# ParB minibinder: residue replacements, one mutant at a time

The target is the chromosome partitioning protein ParB from Haladaptatus, possibly one domain of it.

Target sequence: MVQILAINTVRPSQLYLSSQKLAAVLEWFDFANPSYDPLPIAEYGDELYLLDGHTRAFVAHLGGIKQVRVTREQSILEQEDKQVYHECFAWCADAELRTVSDLSGRILNPEVYQKLWIDRCQQVAEQLE

Starting binder, a 64-residue minibinder: NLDDLSIEELQEIIEKYIEKIEDGKDLEEALKKVIEYLKNADDEEEAKEILKKIIKEFEKKMAQ

Every structure and every verdict on this page is computed; none has been measured at the bench.

## Alanine 30 to histidine

After alanine 30 to histidine, the binder is predicted to bind as before. Position 30 lies in the binder's second helix. Neither the starting design nor this mutant gives a modelled complex that can be trusted, so there are no reliable contacts to compare. Histidine brings a larger, aromatic, polar side chain in place of a methyl group, but the model doesn't show what it would meet. The starting design stays the incumbent.

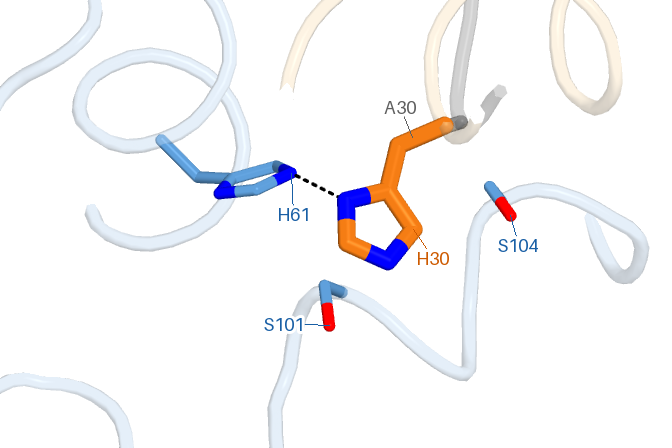
Alanine 30 to histidine, with the old side chain in gray, the new one in orange and the target's His61, Ser101 and Ser104 in blue. These views use one predicted model apiece and draw its polar contacts as dashes; the discussion ignores those that don't recur across predictions.

## Valine 34 to threonine, aspartate 42 to histidine, glutamate 46 to leucine

Relative to the incumbent, valine 34 to threonine, aspartate 42 to histidine and glutamate 46 to leucine together are predicted to leave the association with the target unaltered. Position 34 is in the second helix, 42 in the loop after it and 46 in the third helix. The replacements make one site more polar and remove a negative charge from each of the other two. Again neither complex is placed with confidence, so the contacts can't say whether the three effects are absent or cancel out. The incumbent is unchanged.

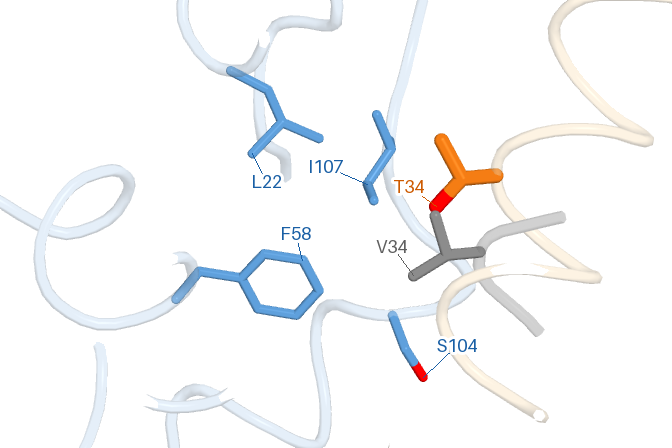
Valine 34 to threonine, with the target's Leu22, Phe58, Ser104 and Ile107.

## Glutamate 57 to methionine

The glutamate 57 to methionine mutant is set against the incumbent, and its binding to the target is predicted to be indistinguishable. Position 57 is in the third helix. The replacement swaps a charged side chain for a flexible, nonpolar one, a large change in chemistry. With no dependable pose before or after, the model offers no contact to explain why it makes no difference. The starting design remains the incumbent.

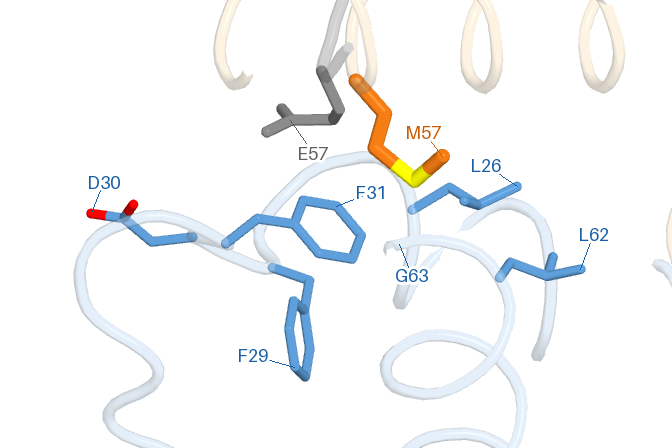
Glutamate 57 to methionine, with the target's Leu26, Phe29, Asp30, Phe31, Leu62 and Gly63.

## Asparagine 1 to serine

If asparagine 1 to serine is introduced, the predicted verdict for binding is improvement. The residue is at the very start of the binder chain, in a loop. The mutant now has a complex that can be read, yet serine 1 itself makes no lasting contact with the target in it. The replacement trades one small polar side chain for a smaller one, and the contacts don't explain the gain. Serine 1 is carried forward, and this mutant becomes the incumbent.

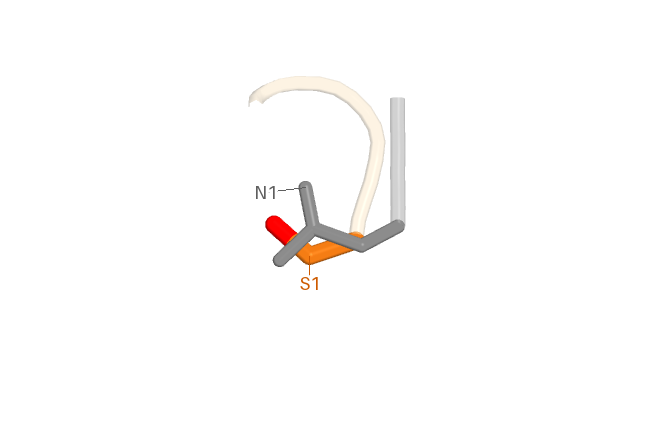
Asparagine 1 to serine, with no target residue close enough to be drawn.

## Lysine 61 to leucine

Once lysine 61 to leucine is introduced, the binder becomes a weaker binder by prediction. In the incumbent, lysine 61, near the end of the third helix, lies against the target's Phe31 and Ala32, and its side chain hydrogen-bonds to the backbone of the target's Gly63. With leucine there, the complex is no longer placed reliably. Leucine could still offer a nonpolar surface, but it can't form a side-chain hydrogen bond, which is a likely part of the loss. Lysine 61 stays.

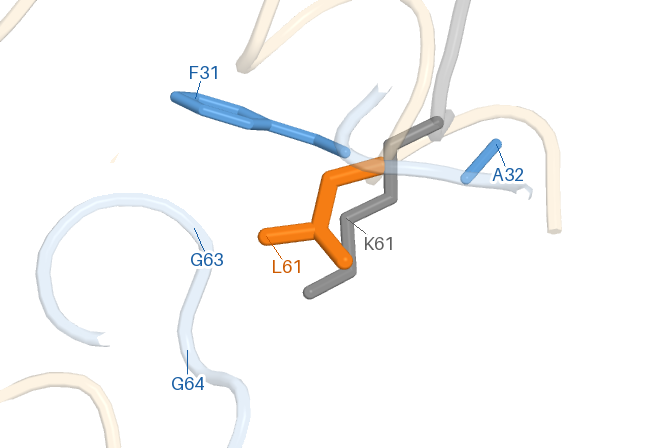
Lysine 61 to leucine, laid onto the earlier design's pose, with the target's Phe31, Ala32, Gly63 and Gly64.

## Alanine 30 to leucine, glutamate 46 to lysine, glutamine 64 to methionine

After alanine 30 to leucine, glutamate 46 to lysine and glutamine 64 to methionine, the binder is predicted to bind more loosely. In the incumbent, alanine 30 only grazes the target's His61 and Ser104, and glutamate 46 has equally light contact with the target's Ser19 and Gln20. Glutamine 64, the last residue of the chain, rests on the target's Ala32. The mutant has no trustworthy pose, so all of these contacts are lost from view. The set alters size, charge and polarity at once, and the blame can't be divided among its members. None is kept.

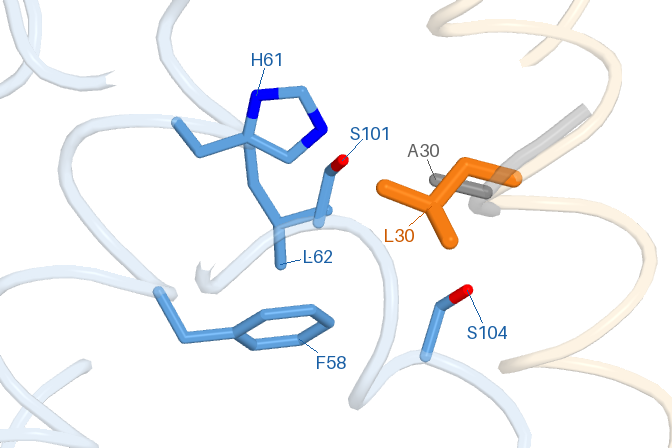
Alanine 30 to leucine, laid onto the earlier design's pose, with the target's Phe58, His61, Leu62, Ser101 and Ser104.

## Aspartate 23 to asparagine

Relative to the incumbent, aspartate 23 to asparagine is predicted to weaken the association with the target. Position 23 is in the loop leading into the second helix, and aspartate there has no lasting contact with the target. The replacement keeps nearly the same size and removes the negative charge, and the mutant loses its reliable pose. Since the old residue touches nothing steadily, the contacts leave the result unexplained. Aspartate 23 stays for now.

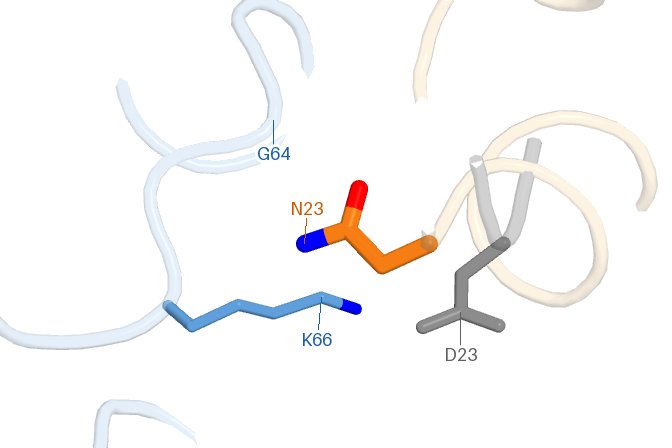
Aspartate 23 to asparagine, with the target's Gly64 and Lys66.

## Leucine 27 to tyrosine, glutamate 46 to alanine, lysine 53 to tyrosine

The mutant with leucine 27 to tyrosine, glutamate 46 to alanine and lysine 53 to tyrosine is set against the incumbent, and its binding is predicted to be inferior. In the incumbent, leucine 27 in the second helix is in contact with the target's His61, Leu62 and Gly64. Glutamate 46 lightly meets the target's Ser19 and Gln20. Lysine 53 in the third helix does more: it pairs with the charge of the target's Glu27, lies along Leu26 and Glu27, and hydrogen-bonds through its side chain to the backbone of Ala23. The mutant has no dependable pose. Losing the lysine's positive charge may contribute, but the three replacements aren't separated here. The incumbent stands.

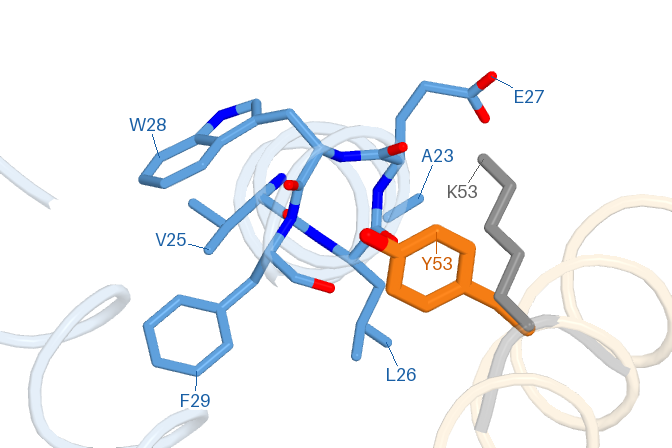
Lysine 53 to tyrosine, laid onto the earlier design's pose, with the target's Ala23, Val25, Leu26, Glu27, Trp28 and Phe29.

## Aspartate 23 to asparagine, alanine 30 to threonine, glutamate 57 to asparagine

If aspartate 23 to asparagine, alanine 30 to threonine and glutamate 57 to asparagine are introduced together, the predicted verdict for binding is improvement. Asparagine 23 now rests on the target's Lys66. Threonine 30 replaces a light touch with packing against the target's Phe58, His61 and Ser104, plus a hydrogen bond to His61. At position 57, glutamate sits near the like charge of the target's Asp30 while bonding to the backbone of Phe31; asparagine bonds to the backbone of Leu26, Phe29 and Phe31 and still packs on Phe31.

Elsewhere, the binder's glutamate 22 forms a salt bridge with the target's Lys66 and glutamine 64 hydrogen-bonds to Asn33, while lysine 53 gives up its bond to the backbone of Ala23. Relief of the repulsion near Asp30 is a plausible help, but the gain belongs to the set. All three replacements are carried forward in the new incumbent.

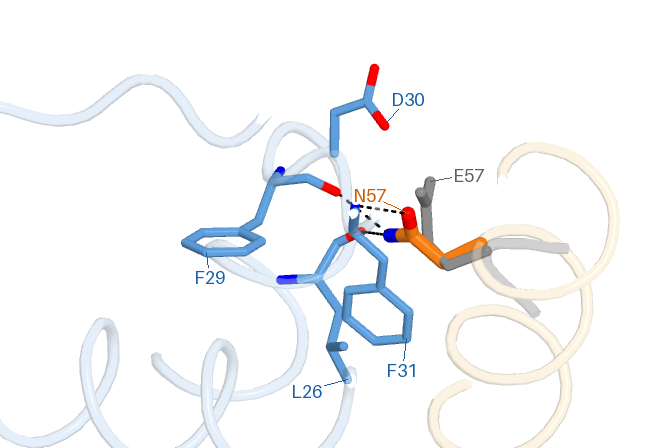
Glutamate 57 to asparagine, with the target's Leu26, Phe29, Asp30 and Phe31.

## Lysine 53 to tryptophan

Once lysine 53 to tryptophan is introduced, the binder is predicted to become a weaker binder. Lysine 53 packs on the target's Ala23 and Leu26 and forms a salt bridge with Glu27. Tryptophan keeps a hold on Leu26 and lies against Glu27, but it loses Ala23 and the salt bridge. Glutamate 46 gains contact with the target's Ser19, while glutamate 22 loses its salt bridge with Lys66. An uncharged aromatic ring can't replace lysine's charge pairing with Glu27, which probably accounts for some of the loss. Lysine 53 stays.

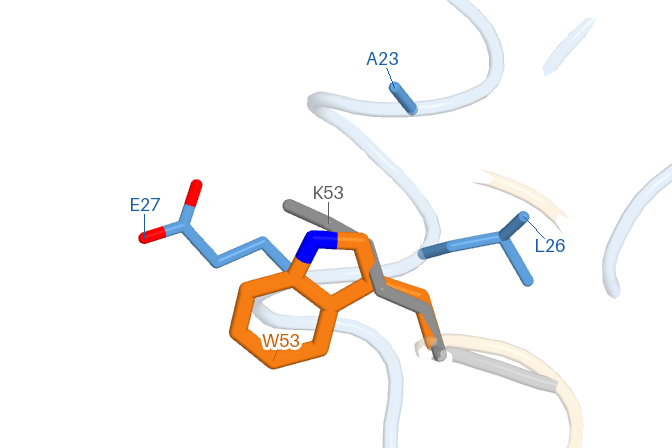
Lysine 53 to tryptophan, with the target's Ala23, Leu26 and Glu27.

## Isoleucine 21 to leucine

After isoleucine 21 to leucine, the binder is predicted to bind tighter. Position 21 is in the loop before the second helix. Isoleucine just reaches the target's Gly64; leucine makes similarly light contact with both Gly63 and Gly64. The two side chains are equally large and equally nonpolar, differing only in where they branch, so a slightly better fit is possible. Such faint contacts explain little of the gain. Leucine 21 is carried forward in the new incumbent.

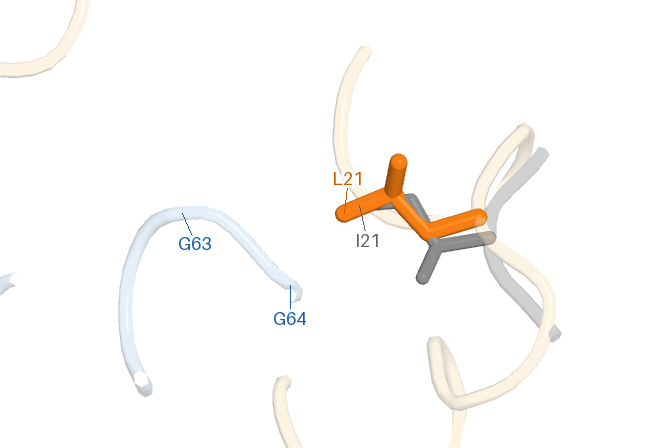
Isoleucine 21 to leucine, with the target's Gly63 and Gly64.

## Asparagine 23 to aspartate

Relative to the incumbent, asparagine 23 to aspartate is predicted to weaken the association with the target greatly. This restores the original residue in a binder that has since changed elsewhere. Aspartate still packs on the target's Lys66, as asparagine does, and threonine 30 even gains contact with His61. A negative charge beside a lysine would ordinarily look favorable, so neither the contacts nor simple charge matching explains the drop. Asparagine 23 stays.

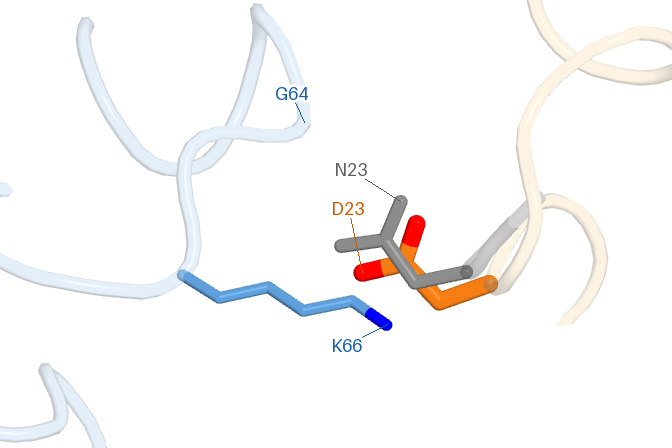
Asparagine 23 to aspartate, with the target's Gly64 and Lys66.

## Leucine 21 to methionine, lysine 53 to tyrosine, glutamine 64 to lysine

The mutant with leucine 21 to methionine, lysine 53 to tyrosine and glutamine 64 to lysine is set against the incumbent, and its binding is predicted to be far inferior. Methionine 21 has no steady contact with the target. Tyrosine 53 still packs on the target's Leu26 and Glu27 but lacks the salt bridge with Glu27, and lysine 64 swaps a hydrogen bond to Asn33 for packing on Ala32.

The binder's tyrosine 37 shifts from the target's Gly105 to Ser19, and glutamate 22 loses Lys66. New contacts from threonine 30 to His61 and leucine 31 to Leu62 don't offset this. The missing charge pair at position 53 is a likely contributor, though its share is unknown. The incumbent is kept.

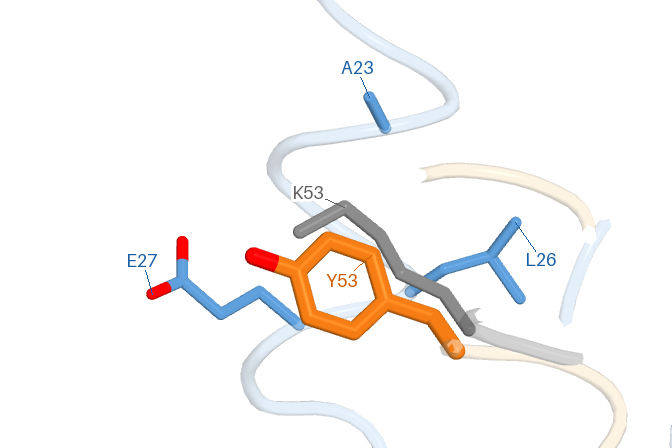
Lysine 53 to tyrosine, with the target's Ala23, Leu26 and Glu27.

## Leucine 21 to lysine, asparagine 23 to tyrosine, glutamine 64 to asparagine

If leucine 21 to lysine, asparagine 23 to tyrosine and glutamine 64 to asparagine are introduced, the predicted verdict for binding is severe impairment. Lysine 21 and tyrosine 23 have no lasting contact with the target, so the packing on Lys66 from position 23 is gone. Asparagine 64, shorter than glutamine, only brushes Ala32 and Asn33 and loses the hydrogen bond to Asn33.

Glutamate 22 also loses its salt bridge with Lys66, valine 34 its contact with Ser104, and tyrosine 37 its bond to the backbone of Gly105. Threonine 30, leucine 31 and tyrosine 37 pick up contacts with His61, Leu62 and Ile107 respectively. The shorter reach at position 64 may matter, but no single replacement can be held responsible. None is kept.

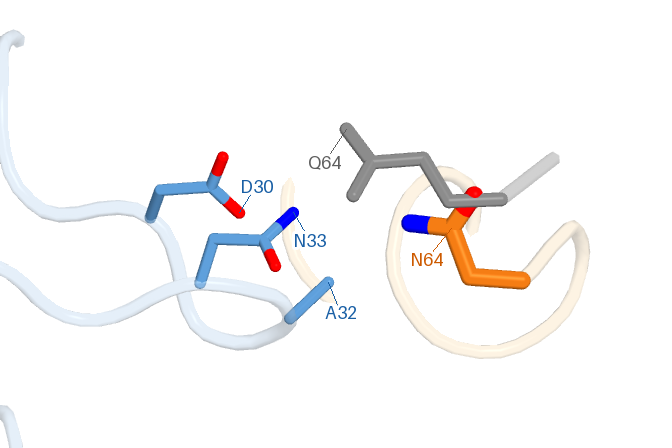
Glutamine 64 to asparagine, with the target's Asp30, Ala32 and Asn33.

## Tyrosine 37 to threonine, leucine 38 to valine, isoleucine 54 to tryptophan

Once tyrosine 37 to threonine, leucine 38 to valine and isoleucine 54 to tryptophan are introduced, the binder is predicted to become a much weaker binder. In the incumbent, tyrosine 37 in the second helix packs on the target's Gly105 and its side chain hydrogen-bonds to that residue's backbone. Leucine 38 lightly meets Ile107, and isoleucine 54 in the third helix packs on Leu26. The mutant has no reliable pose in which to trace the new side chains. Two sites shrink and one grows, and the result can't be assigned to any of them. The incumbent remains.

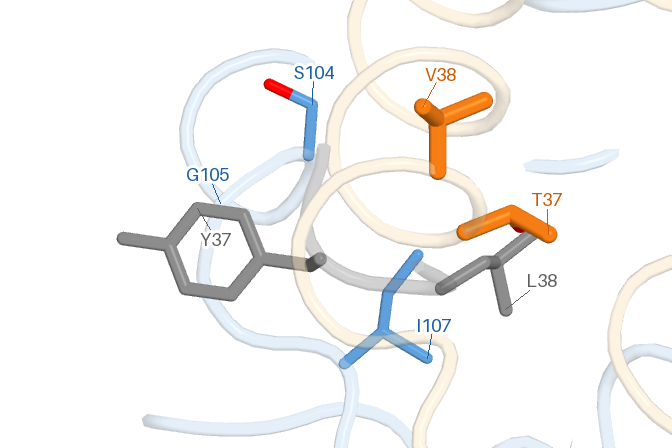
Tyrosine 37 to threonine and leucine 38 to valine, laid onto the earlier design's pose, with the target's Ser104, Gly105 and Ile107.

## Tyrosine 37 to serine

After tyrosine 37 to serine, the binder is predicted to bind much tighter. Tyrosine packs on the target's Gly105 and bonds to its backbone. The serine side chain is modelled with hydrogen bonds to the backbone of Ser104, Gly105, Arg106 and Ile107, and it packs on Gly105 and Ile107. Nearby, the backbone of valine 34 bonds to the backbone of Ser104, and the backbone of alanine 41 bonds to Asn109. A small polar side chain probably lets the helix sit closer to this loop than a bulky ring does. Serine 37 is carried forward in the new incumbent.

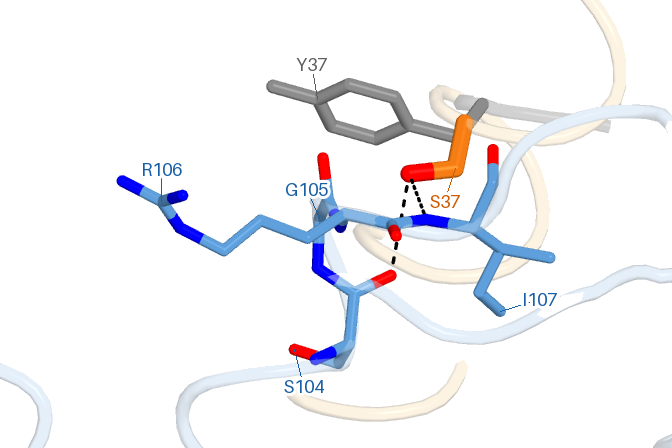
Tyrosine 37 to serine, with the target's Ser104, Gly105, Arg106 and Ile107.

## Aspartate 26 to glutamate

Relative to the incumbent, aspartate 26 to glutamate is predicted not to alter the association with the target. Position 26 is at the start of the second helix, where aspartate has no steady contact. Glutamate carries the same charge on a longer side chain and packs on the target's His61, while isoleucine 50 loses its contact with Ser19. One modest contact gained against one lost fits an even result. Aspartate 26 stays.

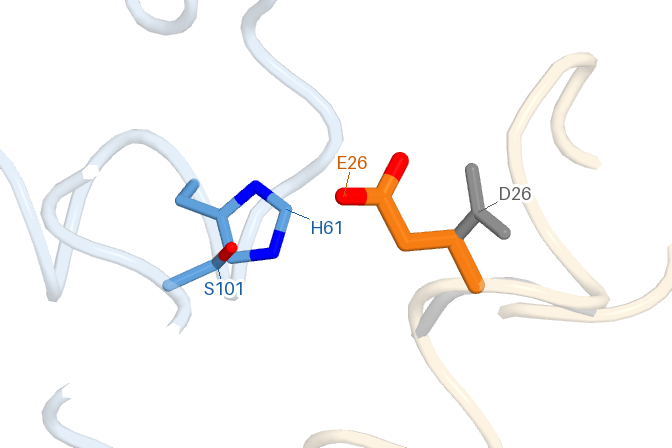
Aspartate 26 to glutamate, with the target's His61 and Ser101.

## Isoleucine 50 to glutamate

The isoleucine 50 to glutamate mutant is set against the incumbent, and its binding is predicted to be far inferior. Isoleucine 50, in the third helix, packs on the target's Ser19, Leu22 and Ala23. With glutamate there, the complex loses its dependable pose. A negative charge is poorly suited to a site facing leucine and alanine, which is the likely reason for the loss. Isoleucine 50 stays.

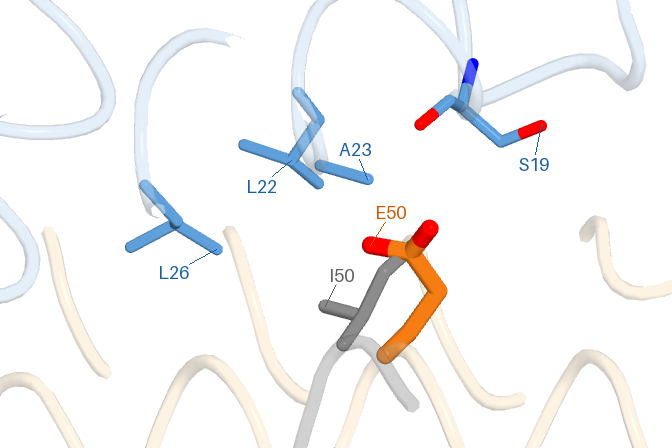
Isoleucine 50 to glutamate, laid onto the earlier design's pose, with the target's Ser19, Leu22, Ala23 and Leu26.

## Lysine 33 to arginine

If lysine 33 to arginine is introduced, the predicted verdict for binding is no change. Lysine 33, in the second helix, packs on the target's Ser104. Arginine keeps that packing and adds a hydrogen bond to the same serine. Both side chains are long and positively charged, so the site probably accepts either one, and the extra bond brings no visible benefit. Lysine 33 stays.

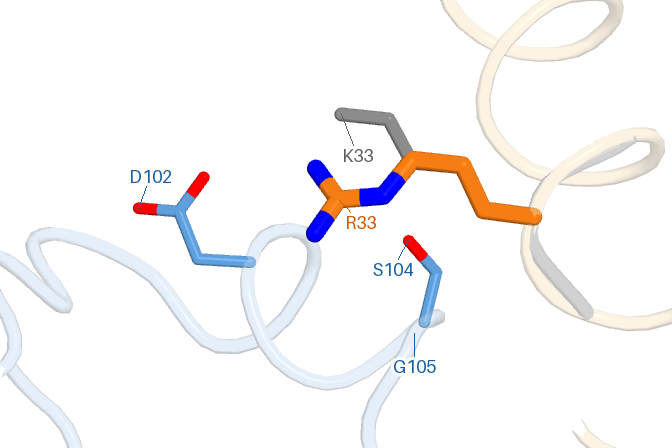
Lysine 33 to arginine, with the target's Asp102, Ser104 and Gly105.

## The best design overall

The tyrosine 37 to serine mutant is the best of the series, and is predicted to bind far better than the starting design. It carries serine 1, leucine 21, asparagine 23, threonine 30, serine 37 and asparagine 57.

Final binder: SLDDLSIEELQEIIEKYIEKLENGKDLEETLKKVIESLKNADDEEEAKEILKKIIKNFEKKMAQ

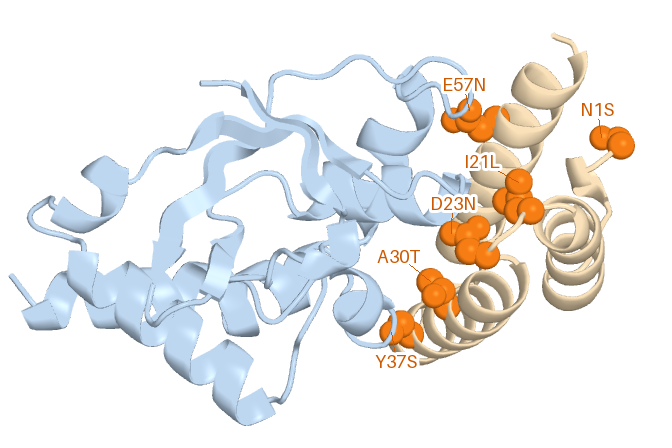
The whole final complex, with the target in pale blue, the binder in pale orange and the side chains that differ from the start as orange spheres.

## What this target wants from a binder

The predictions favor two binder helices that do different jobs. The second helix works along the target's Ser104 to Asn109 loop and the nearby Phe58 and His61. Position 37 matters most there: small, polar serine is strongly favored over tyrosine. Threonine at 37 fails only in company with two other replacements, so it isn't settled. Leucine 27 and valine 34 supply nonpolar packing, threonine 30 adds a bond to His61, and position 33 accepts either lysine or arginine.

The third helix covers the target's Ser19 to Phe31 stretch. Position 50 needs a nonpolar side chain such as isoleucine, and a negative charge there is to be avoided. Position 53 needs lysine to pair with Glu27; tryptophan alone is worse, and tyrosine appears only in mutants that fail with other changes. Lysine 61 is favored over leucine. Asparagine 57 bonds well to the target's backbone without glutamate's charge near Asp30, though its benefit is only seen as part of a set.

At the edges, leucine is favored at 21, while methionine and lysine there appear only in failing sets. Glutamine 64 reaches Asn33, and its replacements likewise fail only in combination. Position 23 depends on its surroundings: asparagine is worse when introduced alone early on, yet strongly favored over aspartate in the later binder. Serine 1 helps for reasons the contacts don't show. The broad lesson is to match Glu27 with a positive charge, keep the helix face over Leu22 and Ala23 nonpolar, and meet the exposed backbone of the Ser104 to Ile107 loop with something small and polar.